The target was the transcriptional repressor NrdR: MRCPKCKKSETRVIDSRDTNFSRQIRRRRECESCAFRFTTFEHIEAAHFVVIKKDGSREPYQREKIESGIWKSCEKRPVTEAQIEALLNNLEDKWSAHGKEIPTKLIGKGIMDGLKKIDEVAYIRFASVYRQFKDVESFKKELAKLLE

The starting nanobody (both chains numbered sequentially, without an antibody scheme): DVQLVESGGGLVQPGGSLRLSCAASGRTGRTLVSGWFRQAPGKEREFVVAITFGGITADAVSLEGRFTISRDNAKNTVYLQINSLRPEDTAVYYCASVVLVDDDEEDELVLQLYWGQGTLVTVSS

All structures and binding effects described here were predicted by computation, not measured in a lab.

Trial 1 combined Ala50→Val, Asp102→Asn and Leu111→Trp in the nanobody. Ala50 in CDR2 had rested against target Phe139, while in CDR3, Asp102 had formed a salt bridge with target Lys105 and Leu111 had touched target Ala127. Predicted affinity fell. The variant could not be placed reliably on NrdR, so crowding by the larger side chains and loss of the charge were only possible explanations.

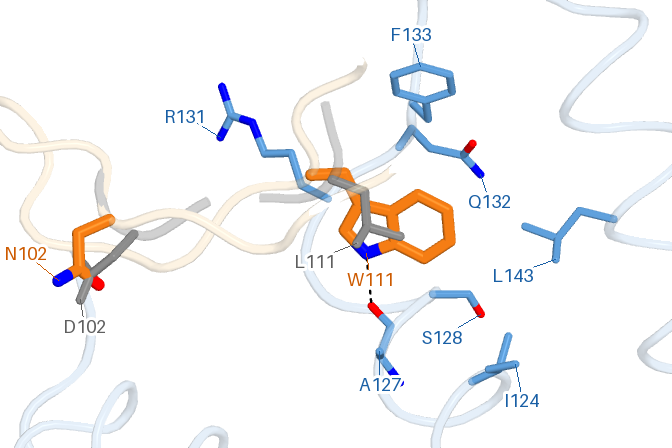
Leu111→Trp and Asp102→Asn with target Ala127, Ser128 and Phe133; old side chains are gray, new ones orange and target residues blue. In every panel, a dashed line is a polar contact in that particular model; the description keeps to bonds found in a majority of the models.

Trial 2 made Arg30→Tyr, Asp104→Asn and Leu109→Met, again in the starting design. Arg30 had sat near the like charge of target Lys109, Asp104 had paired with target Lys105, and Leu109 had lain against both lysines and target Met112. The predicted effect was negative. No dependable binding geometry emerged to show which substitution was responsible.

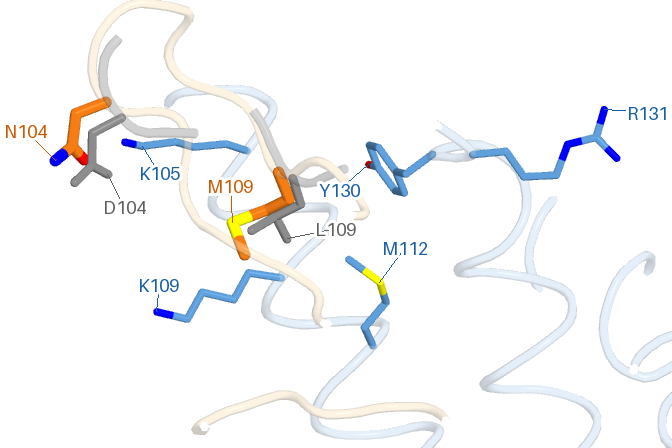
Leu109→Met and Asp104→Asn, shown with target Lys105, Lys109 and Met112.

Trial 3 introduced Ile56→Arg and Leu109→Phe. Ile56 in CDR2 had only grazed target Glu120 and Val121, whereas Leu109 had covered target Lys105, Lys109 and Met112. Predicted affinity rose, and this variant became the parent, the design on which subsequent substitutions were made. Arg56 settled against Glu120 and Val121 and hydrogen-bonded to the target backbone at Leu146 and Glu148, while Phe109 kept the leucine's partners. Arginine's reach, a broader nonpolar face at 109, or both probably outweighed two costs: Arg56 lay near target Arg77, and binder Phe53 lost its backbone hydrogen bond to Glu120.

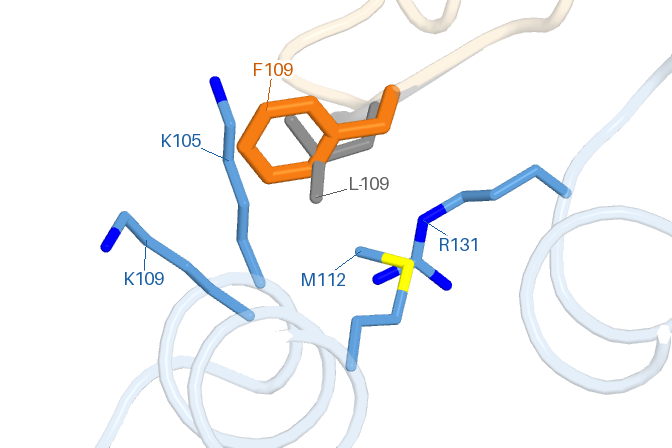
Leu109→Phe beside target Lys105, Lys109, Met112 and Arg131.

In trial 4, Asp107→His altered a salt-bridge partner of target Lys105, and Phe109→Glu replaced the ring lying on target Lys105, Lys109 and Met112. By the model, this variant was less likely to bind than the parent. Both new residues made only glancing contact, binder Leu100 left Met112, and binder Asp102 lost its bridge to Lys105. An acid beside lysines might look attractive, but position 109 seemed to rely on their hydrocarbon stems and the methionine.

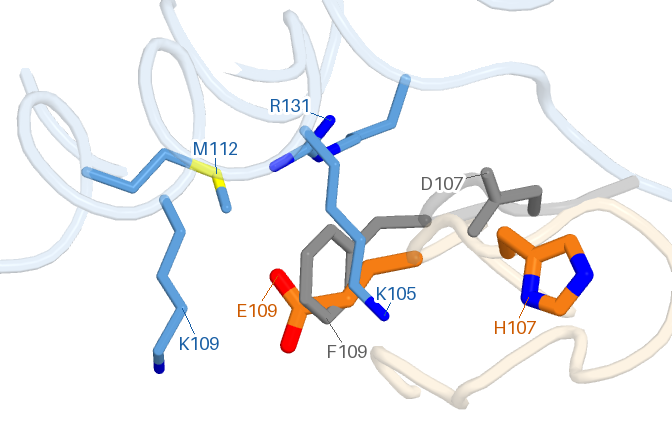
Phe109→Glu and Asp107→His with target Lys105, Lys109, Met112 and Arg131.

Trial 5 tested Gly54→Arg, Val98→Leu and Val101→Ile. The backbone of binder Gly54 had hydrogen-bonded to target Glu120, Val98 had touched target Phe139, and Val101 had no consistent partner. The combination was expected to reduce affinity. Arg54 kept the bond and added one to the backbone of target Lys116, and Leu98 also reached target Phe133. Binder Arg30 gained a salt bridge with target Asp113 but approached Lys116, and binder Val33 lost Phe139. These mixed changes offered no clear explanation.

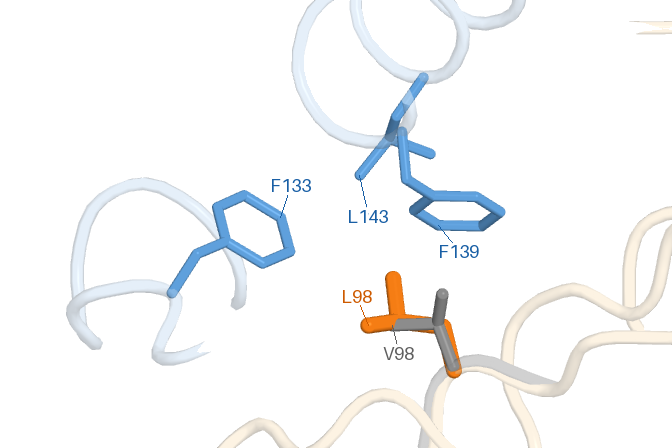
Val98→Leu among target Phe133, Phe139 and Leu143.

Trial 6 paired Leu32→Arg in CDR1 with Leu111→Phe. In the parent, these leucines contacted target Tyr123 and Ser128, respectively. Predicted affinity fell sharply, and the model found no convincing way to dock the variant. Burying a charge at 32 may have been costly, and the ring at 111 may have been too bulky, as the earlier tryptophan might have been.

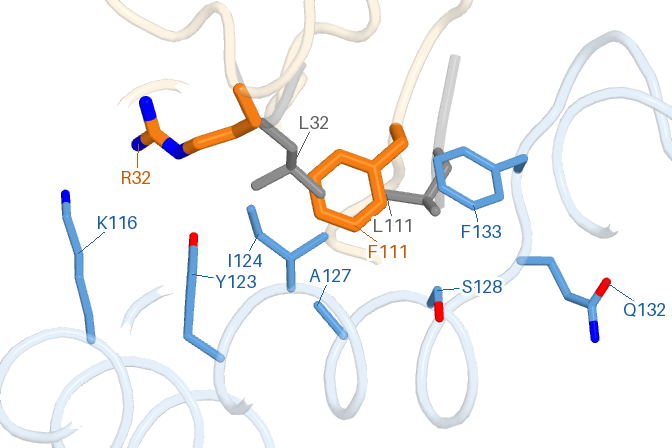
Leu111→Phe and Leu32→Arg with target Tyr123, Ile124, Ala127 and Ser128.

Trial 7 made Thr52→Val and Gly54→Ser in CDR2. Both original residues had hydrogen-bonded to target Glu120, and Thr52 had also leaned on target Ile124. The predicted effect was negative. Ser54 still bonded to Glu120, but Val52 contacted target Leu146 instead of its former partners. Binder Arg56 slipped off target Val121, although binder Asp103 gained a salt bridge with target Arg131. Valine resembles threonine in shape but has no hydroxyl, making the lost hydrogen bond a plausible cause.

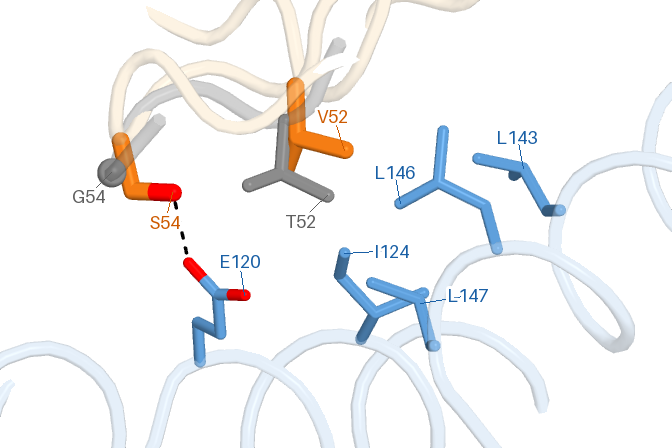
Thr52→Val and Gly54→Ser near target Glu120, Ile124 and Leu146.

Trial 8 brought Thr52→Lys, at the contact with target Glu120 and Ile124, and Phe109→Tyr, on the patch around target Met112. The variant was much less likely to bind, by the model, and its placement was too uncertain to read contacts from. Lysine may have been too long for the threonine's site despite its complementary charge, or tyrosine's hydroxyl may have suited the nonpolar contact poorly.

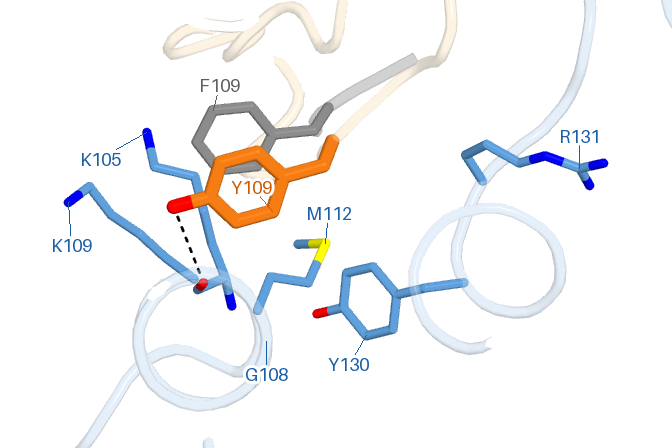
Phe109→Tyr with target Lys105, Lys109, Met112 and Tyr130.

Trial 9 changed the base of CDR3 with Ala96→Thr and Val98→Pro. Ala96 had skimmed target Phe139, and Val98 had pressed against it. The predicted effect was strongly negative, with no trustworthy complex to inspect. Proline restricts the backbone and removes an amide hydrogen, so it could have distorted the strand supporting the loop, though its effect was not isolated.

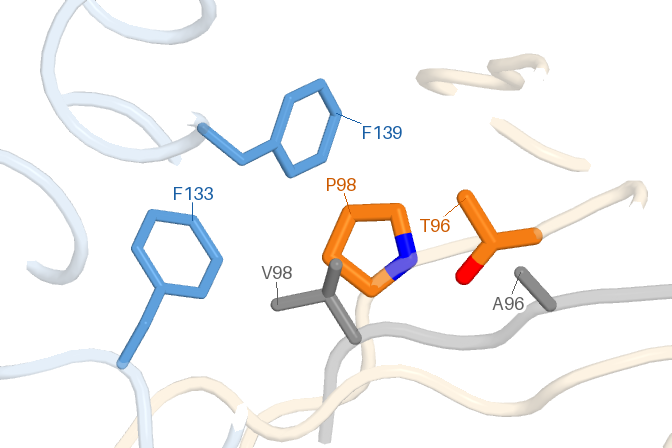
Val98→Pro and Ala96→Thr beside target Phe133 and Phe139.

Trial 10 combined Ala50→Arg, Phe53→Val and Leu100→Gln. On the target, Ala50 had touched Phe139 and Leu146, Phe53 had spanned Lys116, Glu120, Tyr123 and Ile124, and Leu100 had met Met112. These substitutions were expected to reduce affinity greatly. The bound arrangement was unresolved, but each could have damaged nonpolar packing, by forcing a large charge into a small space, removing a broad ring or adding a polar amide.

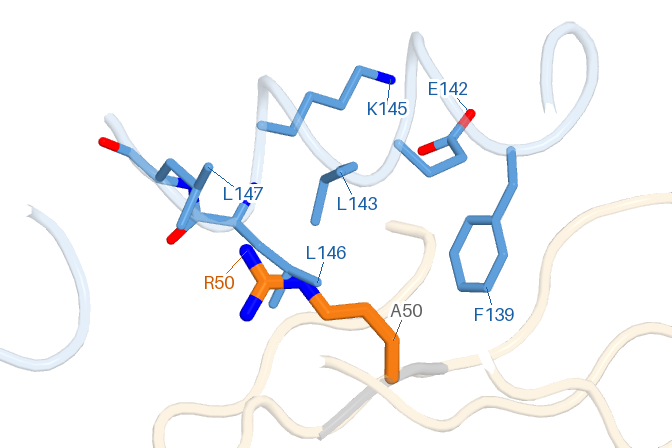
Ala50→Arg, laid onto the parent's pose, with target Phe139, Glu142 and Leu146.

Trial 11 made Gly29→Ala, Arg30→Tyr and Asp102→Tyr. Gly29 had brushed target Lys116, Arg30 had been near target Lys109, and Asp102 had bridged to target Lys105. Predicted affinity was essentially unchanged, so the parent stayed. The Ala29 backbone bonded to Lys116, Tyr30 lay against target Met112 and Tyr123 and hydrogen-bonded to target Asp113, and Tyr102 rested on Lys105. However, binder Glu106 and Asp107 also lost their salt bridges. Added packing and lost charge pairs may have roughly cancelled.

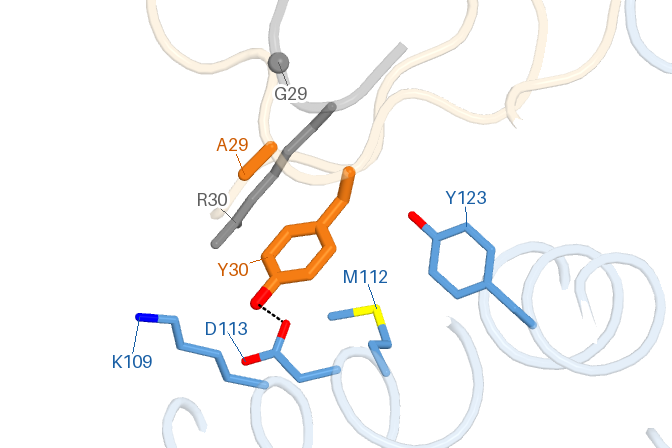
Arg30→Tyr and Gly29→Ala with target Lys109, Met112, Asp113 and Tyr123.

Trial 12 tested Glu108→Gly and Leu113→Pro. Glu108 had formed a salt bridge with target Arg131, and Leu113 had nestled against target Asp135, Val136 and Phe139. The model made this variant less likely to bind. Gly108 scarcely reached the target, Pro113 touched target Phe133 and Val136 but no longer Phe139, and binder Asp107 lost its bridge to target Lys105. Weaker charge pairing and reduced coverage of Phe139 were both reasonable suspects.

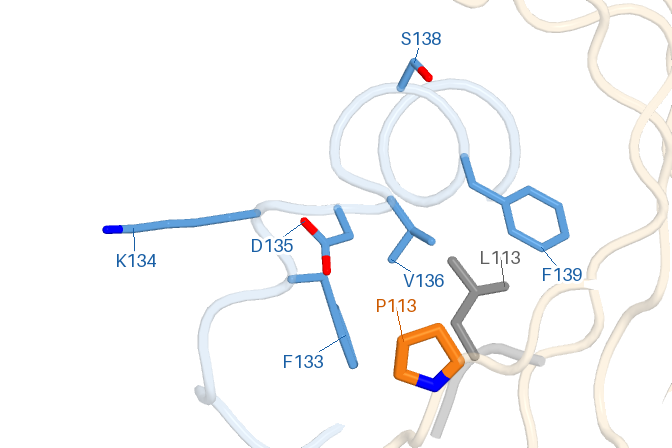
Leu113→Pro near target Phe133, Asp135, Val136 and Phe139.

Trial 13 revisited Gly54→Arg, now with Asp104→Glu and Gln112→Val. In the parent, the Gly54 backbone bonded to target Glu120, Asp104 had no lasting contact, and Gln112 only grazed target Asp135. The predicted effect was positive, and all three substitutions were carried forward. Arg54 again kept the Glu120 bond, lay along that residue and bonded to the backbone of target Lys116. Glu104 remained unengaged. Val112 packed against target Phe133, and neighboring binder Leu111 gained a backbone-to-backbone hydrogen bond with it. Since Arg54 had made the same contacts in trial 5, the difference plausibly lay in its companions, perhaps the nonpolar valine meeting an aromatic ring.

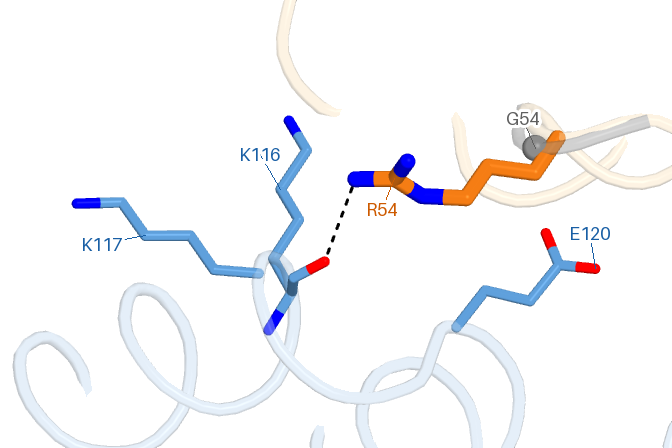
Gly54→Arg with target Lys116, Lys117 and Glu120.

Trial 14 introduced Thr31→Ile, Ala58→Gly and Val98→Leu. Thr31 had no regular partner, Ala58 had touched target Leu146, and Val98 had contacted target Phe139. Predicted affinity rose, making this the new parent. Leu98 spanned target Val136 and Phe139, and binder framework residue Phe47 also reached Phe139. Ile31 made no stable contact, Gly58 largely withdrew from Leu146, and binder Val33 lost target Leu143. Fuller packing around Phe139 was a likely benefit, but Leu98 had also appeared in trial 5, so any advantage seemed to depend on context.

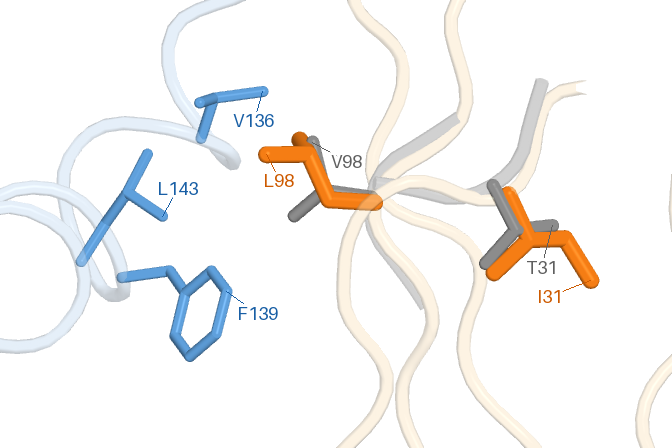
Val98→Leu and Thr31→Ile, shown with target Val136, Phe139 and Leu143.

Trial 15 made Asp103→Gln and Asp107→Ser. Asp103 had lightly touched target Lys105, while Asp107 had formed a salt bridge with it. The pair was expected to reduce affinity and was not kept. Both new side chains made only faint contact, binder Glu106 lost its bridge to target Lys54, and binder Ala50 and Leu98 lost target Phe139 and Val136, respectively. Removing negative charge may have loosened the loop and shifted the packing, without the compensation seen in trial 11.

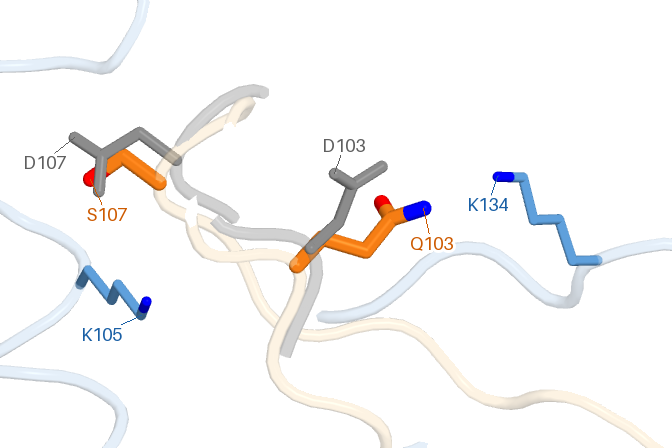
Asp107→Ser and Asp103→Gln with target Lys105 and Lys134.

The best design overall came from trial 14: DVQLVESGGGLVQPGGSLRLSCAASGRTGRILVSGWFRQAPGKEREFVVAITFRGRTGDAVSLEGRFTISRDNAKNTVYLQINSLRPEDTAVYYCASLVLVDDEEEDEFVLVLYWGQGTLVTVSS

It carried Thr31→Ile, Gly54→Arg, Ile56→Arg, Ala58→Gly, Val98→Leu, Asp104→Glu, Leu109→Phe and Gln112→Val. By the model, it was far more likely to bind than the starting nanobody, although confidence in its interface was only moderate.

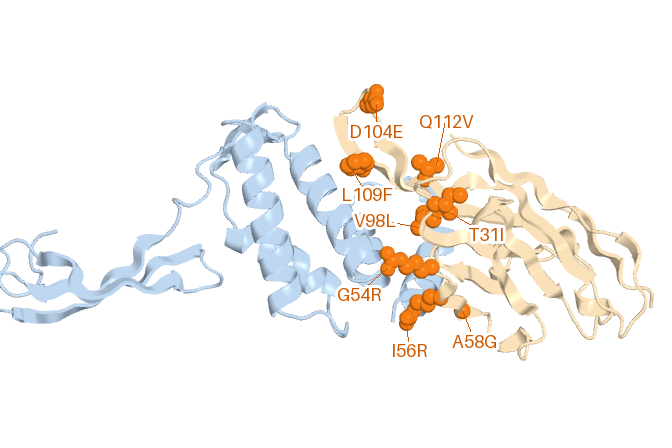
The whole final complex, with the target pale blue, the binder pale orange and side chains that differ from the start as orange spheres.

Because substitutions always came in groups, the preferences at individual positions remained inferences. The predictions favored a nonpolar enclosure for target Phe139, built from binder Val33, Phe37, Phe47, a small Ala50, Leu98 and Leu113. They also favored binder Leu32 and Phe53 against target Tyr123 and Ile124, binder Leu100 and Phe109 against target Met112, and a compact hydrophobic residue at binder position 112 against target Phe133.

Among polar contacts, the favored designs kept the hydroxyl of binder Thr52 for target Glu120 and used arginines at binder positions 54 and 56 to reach the target backbone. Their CDR3 stayed acidic, with Asp102 and Asp107 facing target Lys105, and Glu106 and Glu108 facing target Lys54. The combinations to avoid, according to the predictions, put charges at binder positions 32, 50, 52 or 109, large aromatics at 111 or proline at 98 or 113, or removed CDR3 acids without supplying new contacts in return.